# Nanobody substitutions against a Burkholderiales cupin

The target is a cupin type-2 domain-containing protein from Burkholderiales.

Target sequence: MSLPHLASGQIASVLPLGARLDQTATQALFKEGPLEVMRLVLKAGKHVPPHAVDGPMTVQCLEGEVRVRVDGSERQLHQGDLLYLGPCVRYDVTAVSDASVLVTMVLPGSR

Starting nanobody, numbered sequentially along the chain: EVQLLESGGGEVQPGGSLRLSCAASGFTFSDYAMSWYRQAPGKQREWVSRILTAGSTDYAESVKGRFTISRDNAKNTLYLQMSSLRAEDTAVYYCAKSDTRSGWPFFPDLIDVWGQGTLVTVKP

Computed backbone of the complex, before any changes:
């Protein structure tokens, strides 16, 4: 079951969860029109399979370490690193350690 | 009330084909990414496929090339065409609605509504 989205004007902290990672589920923080923001919570070894979205996006490592593969080329993100991905770029993510990641996407609407 | 109703499951021989359907109601179907998940006996529910509102698709590696997800927004229906079925495809298949337009259904925590499921059995 998904968690409630933020209302306009509500604050959510994106500080590291630390010990709370074990107790925190992946959550969409909000969606509004084309904009979506979510926090992914990834246990070490979790693999998010290759996929793409049809708008630009960012992947920001909030804590821990993740590996992102784009076009066969790997890069590792540490706390504070931000990766930009253009529309329709295929990528996957593997958590090297327990991690959380902030994902921001701008997606074309159906209307 | 949001409802998802799967159908089309059944028994099939290895190499056979089935088409699953999911009738959706209670929300604006065209505004959401939709997904199929499956759960084999004794295993956790796993993601199978996703289709975005604009029609872009993604598949789990285990089904890529064999399964095709599609949607008919005019009929509020999600489909999964399965071919070249194998014994390991035996599972209850679930239609799922994400709470986002992105359809990040790789994380069951983002799914706000699940269907009741339809059983697919591939005979040994």
């Amino acid at each position: 079951m998904s968690l409630p989205h933020l209302a306009s004007g509500q604050i959510a902290s994106v500080l590291p969860l630390g010990a709370r990672l074990d107790q925190t589920a992946t959550q969409a923080l909000f969606k509004e029109g084309p904009l979506e923001v979510m926090r992914l919570v990834l246990k070490a070894g979790k693999h998010v399979p290759p996929h793409a979205v049809d708008g630009p996006m960012t992947v920001q490592c909030l804590e821990g370490e993740v590996r992102v593969r784009v076009d066969g080329s790997e890069r590792q993100l540490h706390q504070g690193d931000l990766l930009y991905l253009g529309p329709c770029v295929r990528y996957d993510v593997t958590a090297v350690s327990d991690a959380s990641v902030l994902v921001t996407m701008v997606l074309p609407g159906s209307r | 009330e949001v409802q998802l109703l799967e159908s089309g499951g059944g028994e099939v021989q290895p190499g056979g084909s089935l088409r699953l359907s999911c009738a959706a109601s209670g929300f604006t179907f065209s505004d959401y990414a939709m997904s199929w998940y499956r759960q084999a006996p004794g295993k956790q529910r796993e993601w199978v496929s996703r289709i975005l509102t604009a029609g872009s698709t993604d598949y789990a590696e285990s089904v890529k090339g064999r399964f095709t997800i599609s949607r008919d927004n005019a009929k509020n229906t999600l489909y999964l065409q399965m071919s070249s079925l194998r014994a390991e495809d035996t599972a209850v298949y679930y239609c799922a609605k994400s709470d986002t337009r992105s359809g990040w259904p790789f994380f069951p925590d983002l799914i706000d509504v699940w269907g009741q499921g339809t059983l697919v059995t591939v005979k040994p």

All structures and substitution effects described here come from computational predictions, not measurements.

## Round 1: What does S56E do in CDR2?

Predicted affinity stays about level, and the starting design remains the running best. The binder's Ser56 only grazes target Asp54, whereas Glu56 forms a salt bridge with target Arg90. The new charge pair may only repay the cost of shedding water.

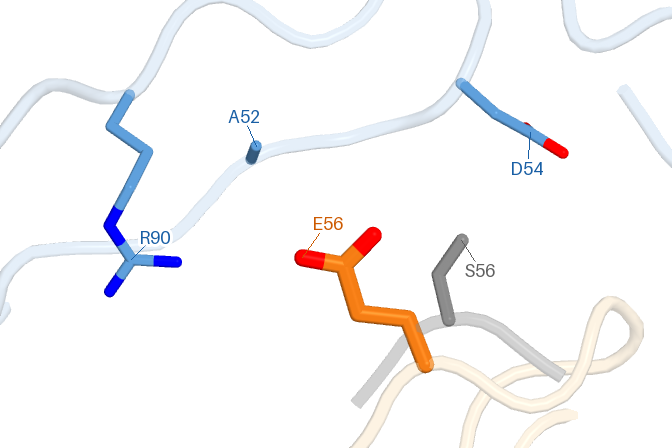
S56E near target Asp54 and Arg90, with the old side chain gray, the new one orange and target residues blue. The close-ups each come from a single predicted structure, whose polar contacts are dashed; some don't hold up in repeat predictions, and the text doesn't count them.

## Round 2: How does S102W fare in CDR3?

The modelled interaction gets weaker. The binder's Ser102 hydrogen-bonds to target Glu36 through both backbone and side chain, and rests against target Met105. With tryptophan, the complex cannot be placed reliably, but the lost hydroxyl and added bulk are plausible causes.

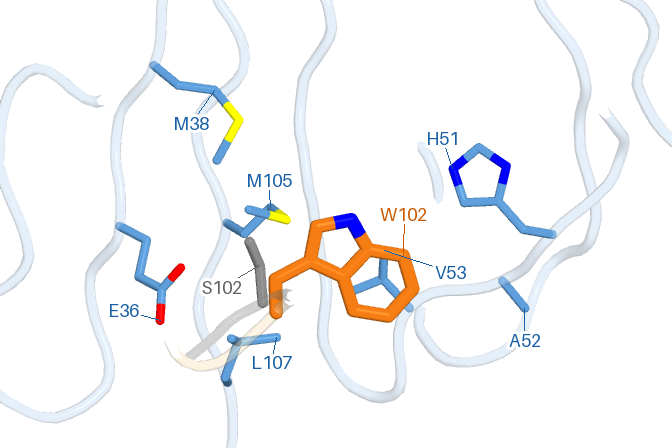
S102W with target Glu36, Met38 and Met105.

## Round 3: What about S102R at the same position?

This too is computed to be unfavorable, and the binding arrangement is uncertain. Arginine could in principle pair with target Glu36, yet both large replacements do worse than serine, suggesting that the site suits a small hydrogen-bonding group.

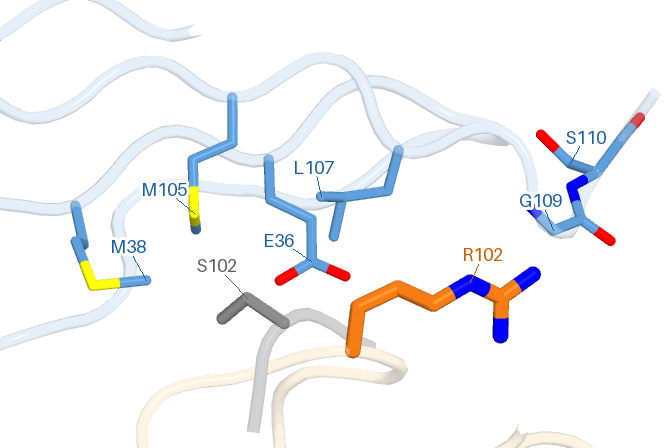
S102R with target Glu36, Met105 and Leu107.

## Round 4: What follows from D99G in CDR3?

Predicted affinity falls. The binder's Asp99 lies against target Ser2 and His5 and hydrogen-bonds to both. The variant has no dependable structure, but glycine probably gives up this hold on the target's N-terminal segment and loosens the loop.

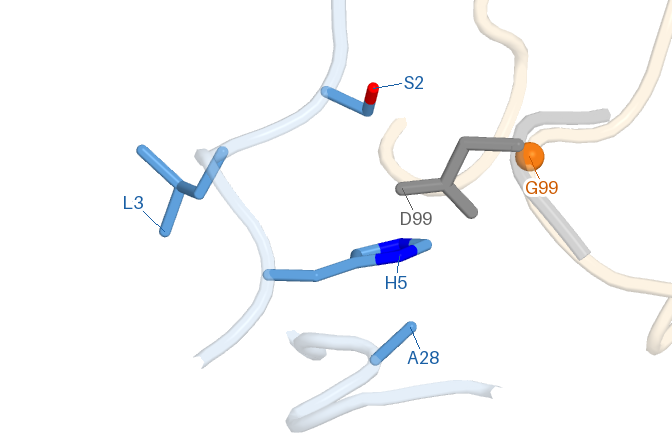
D99G with target Ser2 and His5.

## Round 5: How does CDR2 respond to D58W?

The substitution is computed to be unfavorable. The binder's Asp58 touches target His51 and forms a salt bridge with target Arg90. Where tryptophan would sit is unclear, but a neutral ring cannot replace that charge pair, which may explain the loss.

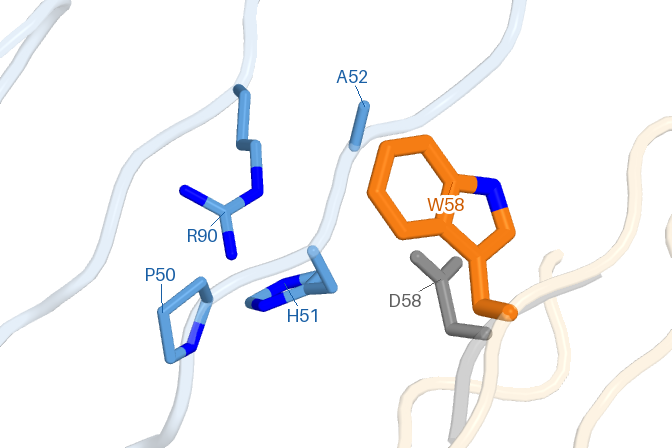
D58W with target His51 and Arg90.

## Round 6: What is the effect of T100H in CDR3?

The modelled interaction hardly changes, so threonine stays. The binder's Thr100 leans on target Glu36, while His100 meets target Lys31 and Met38. The exchange appears to be roughly even.

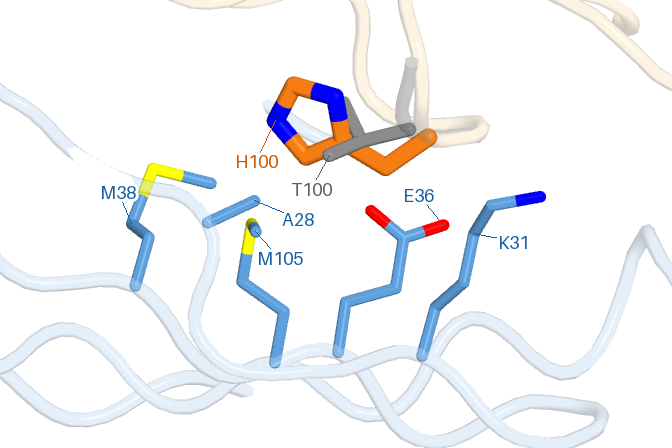
T100H with target Lys31, Glu36 and Met38.

## Round 7: What happens with R101K in CDR3?

Predicted affinity is much the same, and arginine is retained. Lysine keeps the positive charge and the backbone hydrogen bond to target Glu36. It also touches target Lys31 and bonds to the backbones of target Gly33 and Arg111. Elsewhere, polar contacts appear, including a salt bridge from binder Asp99 to target Lys31, while binder Asp109 leaves target Ala25. Extra contacts need not add up to a computed gain.

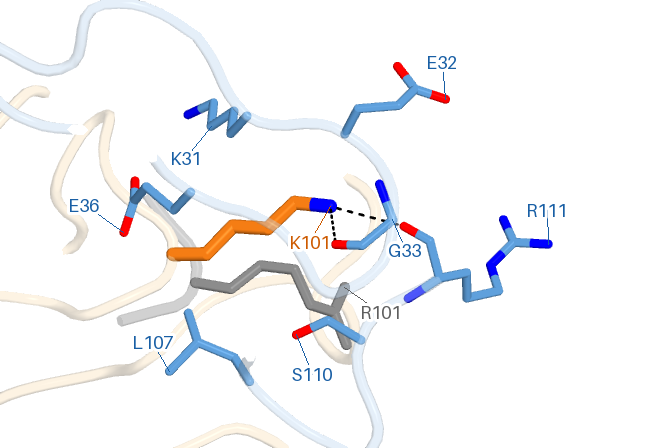
R101K with target Lys31, Gly33, Glu36 and Arg111.

## Round 8: How does D112S play out near the end of CDR3?

It is computed to be about neutral and is not kept. The binder's Asp112 only brushes target Ser2, and serine is similarly peripheral, near target Met1 and Ser2. Binder Leu110 gains contact with target Met38, without evident benefit.

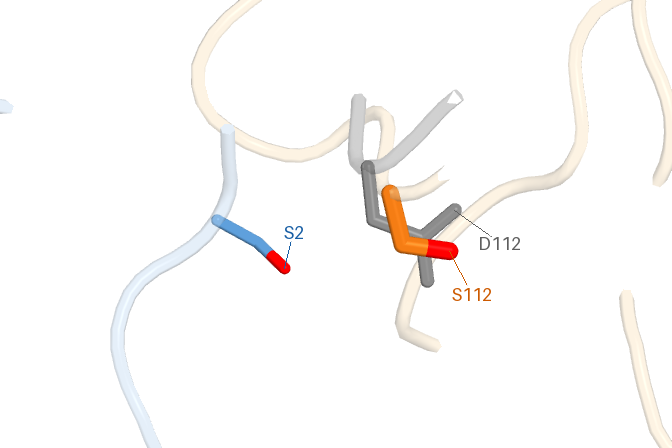
D112S beside target Ser2.

## Round 9: And what does D112G do there?

The modelled interaction weakens, and no reliable arrangement emerges. The faint contact with target Ser2 does not explain this. Since serine is tolerated, the cause is more likely glycine's flexibility than the missing charge.

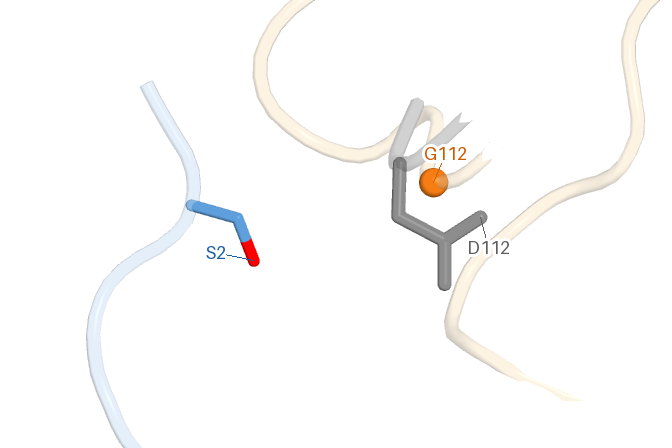
D112G beside target Ser2.

## Round 10: What comes of W104V in CDR3?

Predicted affinity rises, making this variant the running best. The binder's Trp104 contacts target Met38, Leu40, His51, Tyr91, Val103 and Met105, of which valine keeps only Met38. Nearby, binder Arg101 now lies against target Lys31 and Ser110, and binder Phe106 trades contact with target Val48 for a backbone hydrogen bond to target Lys46. A compact hydrophobic residue may let the surrounding loop settle more comfortably.

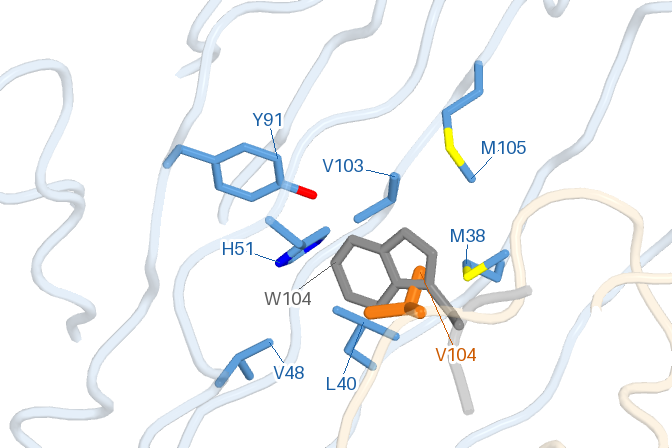
W104V with target Met38, His51, Tyr91 and Met105.

## Round 11: How does P105R fare next door?

Predicted affinity falls sharply against the new running best. The binder's Pro105 sits against target His51, and its ring restricts the CDR3 backbone. The variant's placement is uncertain, but arginine may both remove that restraint and crowd the site.

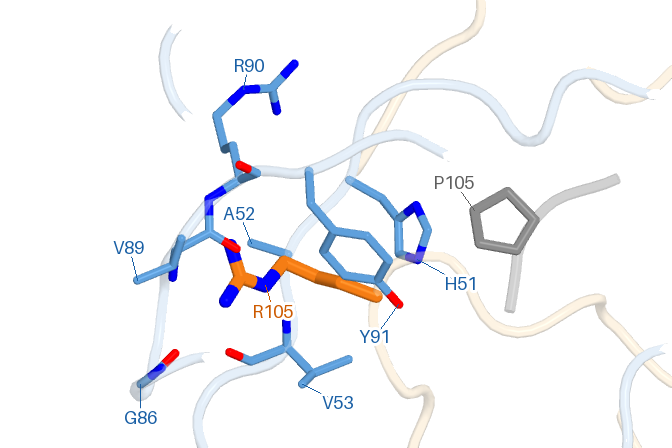
P105R laid onto the earlier design's pose, with target His51, Arg90 and Tyr91.

## Round 12: What does I111N do in CDR3?

The change is computed to be unfavorable and leaves the complex poorly defined. The binder's Ile111 makes a backbone-to-backbone hydrogen bond with target Ser2. Asparagine could do the same, so this contact does not explain the result. The hydrophobic side chain may instead support the loop's own fold.

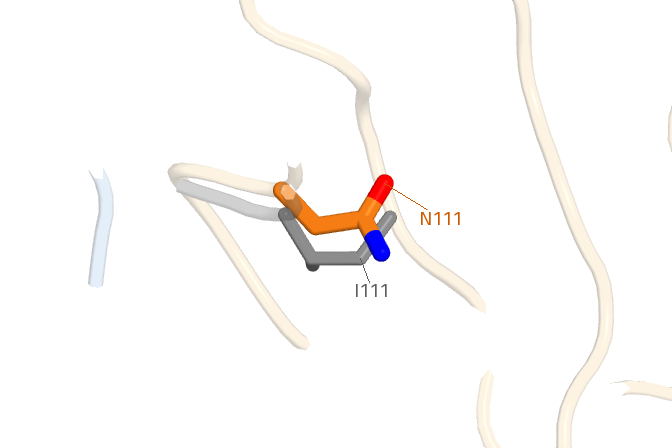
I111N, with no target residue close enough to be drawn.

## Round 13: What is the effect of F106E in CDR3?

The modelled interaction gets stronger, and F106E joins W104V in the running best. Glutamate preserves the backbone hydrogen bond to target Lys46 and the contact with target Pro49. Packing against Lys46 is lost, as is binder Arg101's contact with target Lys31. No new salt bridge appears, so the contacts leave the gain unexplained, though a polar side chain may be better solvated here.

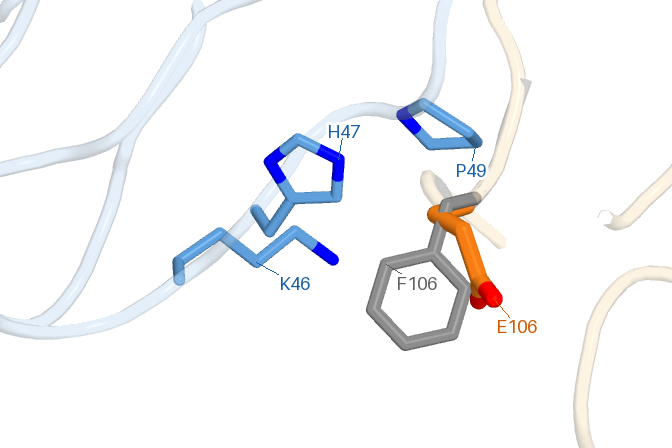
F106E with target Lys46, His47 and Pro49.

## Round 14: How does CDR3 respond to T100G?

This substitution is computed to be favorable and is carried forward. The binder's Thr100 rests on target Glu36, whereas glycine only skims it and target Lys31. Binder Thr53 gains a hydrogen bond to the backbone of target Pro108 and contact with target Ser110. Binder Asp99 meets target Lys31 but loses its hydrogen bond to target Ser2, and binder Arg101 releases target Ser110. Removing the side chain may allow both loops to reseat.

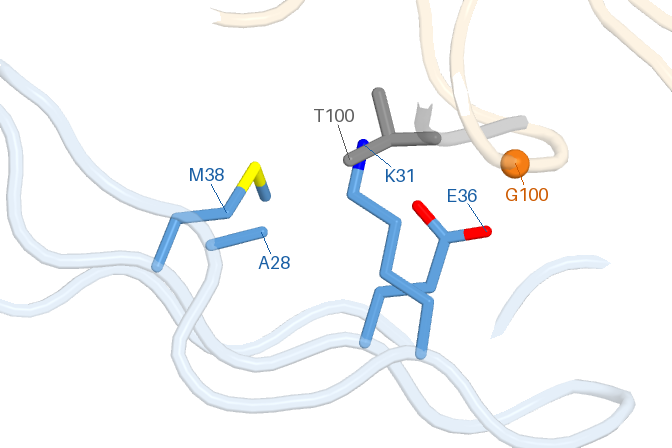
T100G with target Lys31 and Glu36.

## Round 15: What happens with A54S in CDR2?

Predicted affinity holds steady, so alanine remains. The binder's Ala54 makes a backbone hydrogen bond to target Arg111, while serine instead touches and hydrogen-bonds to target Asp54. One polar contact seems to stand in for another.

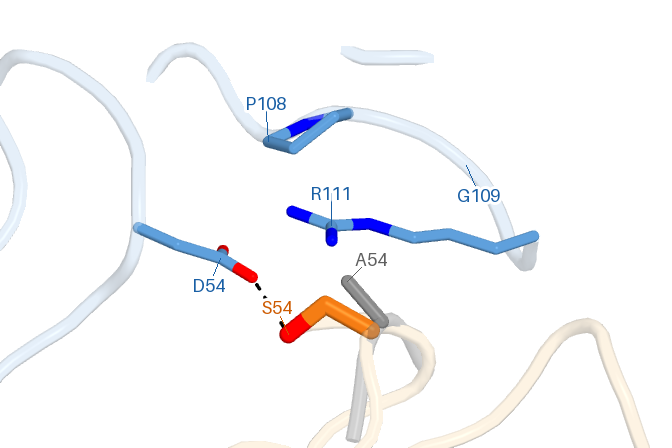
A54S with target Asp54 and Arg111.

## Round 16: What follows from G100R in CDR3?

The modelled interaction gets much weaker, with no trustworthy structure to inspect. The binder's Gly100 lies just within reach of target Lys31 and Glu36. Histidine was about as good as threonine here, so bulk alone is an incomplete explanation. Arginine's length and positive charge near that lysine may be responsible.

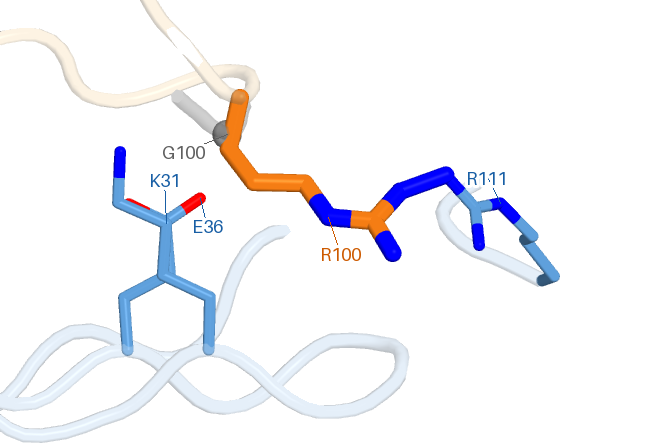
G100R with target Lys31, Glu36 and Arg111.

## Round 17: How does V104Y play out in CDR3?

Predicted affinity falls steeply, and valine stays. Tyrosine keeps valine's contact with target Met38, reaches target His51 and Met105, and hydrogen-bonds to target Tyr91. Some contacts also form elsewhere, but binder Trp47, Thr53 and Asp58 lose their packing against target Pro49, Ser110 and His51, respectively. As with tryptophan, a large ring may fill this site at the expense of the wider fit.

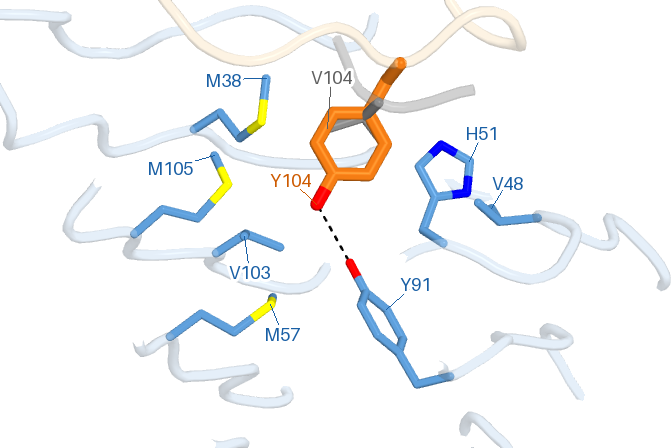
V104Y with target Met38, His51, Tyr91 and Met105.

## Which design ranks highest overall?

The best design combines T100G, W104V and F106E. Its modelled interaction is far stronger than that of the starting nanobody, and its interface is predicted with confidence.

Final sequence: EVQLLESGGGEVQPGGSLRLSCAASGFTFSDYAMSWYRQAPGKQREWVSRILTAGSTDYAESVKGRFTISRDNAKNTLYLQMSSLRAEDTAVYYCAKSDGRSGVPEFPDLIDVWGQGTLVTVKP

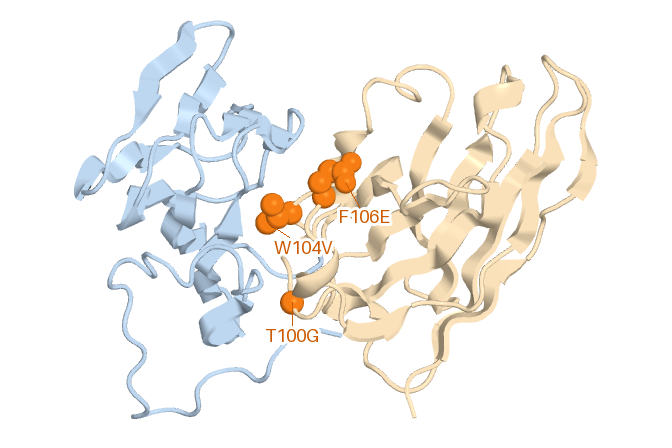
The whole final complex, with the target pale blue, the binder pale orange and the side chains that differ from the start as orange spheres.

## What does this target want from a binder?

The predictions favor an interface led by CDR3 and supported by CDR2, with short polar side chains at key sites. Binder Asp99 engages target His5 and Lys31, binder Ser102 bonds to target Lys31 and Glu36, and binder Asp58 pairs with target Arg90.

Within CDR3, they favor glycine at 100, compact valine at 104, proline at 105, glutamate over phenylalanine at 106 and hydrophobic isoleucine at 111. Binder Phe107 covers target Leu40, Leu42 and Val48, and binder Leu110 lies along target Thr26 to Ala28, although neither position is varied. Binder positions 54, 56, 101 and 112 each tolerate a modest change.

The predictions argue against large aromatics at binder positions 58, 102 and 104, arginine at 100, 102 and 105, glycine at 99 and 112, and asparagine at 111. Across these variants, the fit of the whole loop appears to matter more to predicted affinity than how much of the target any one side chain touches.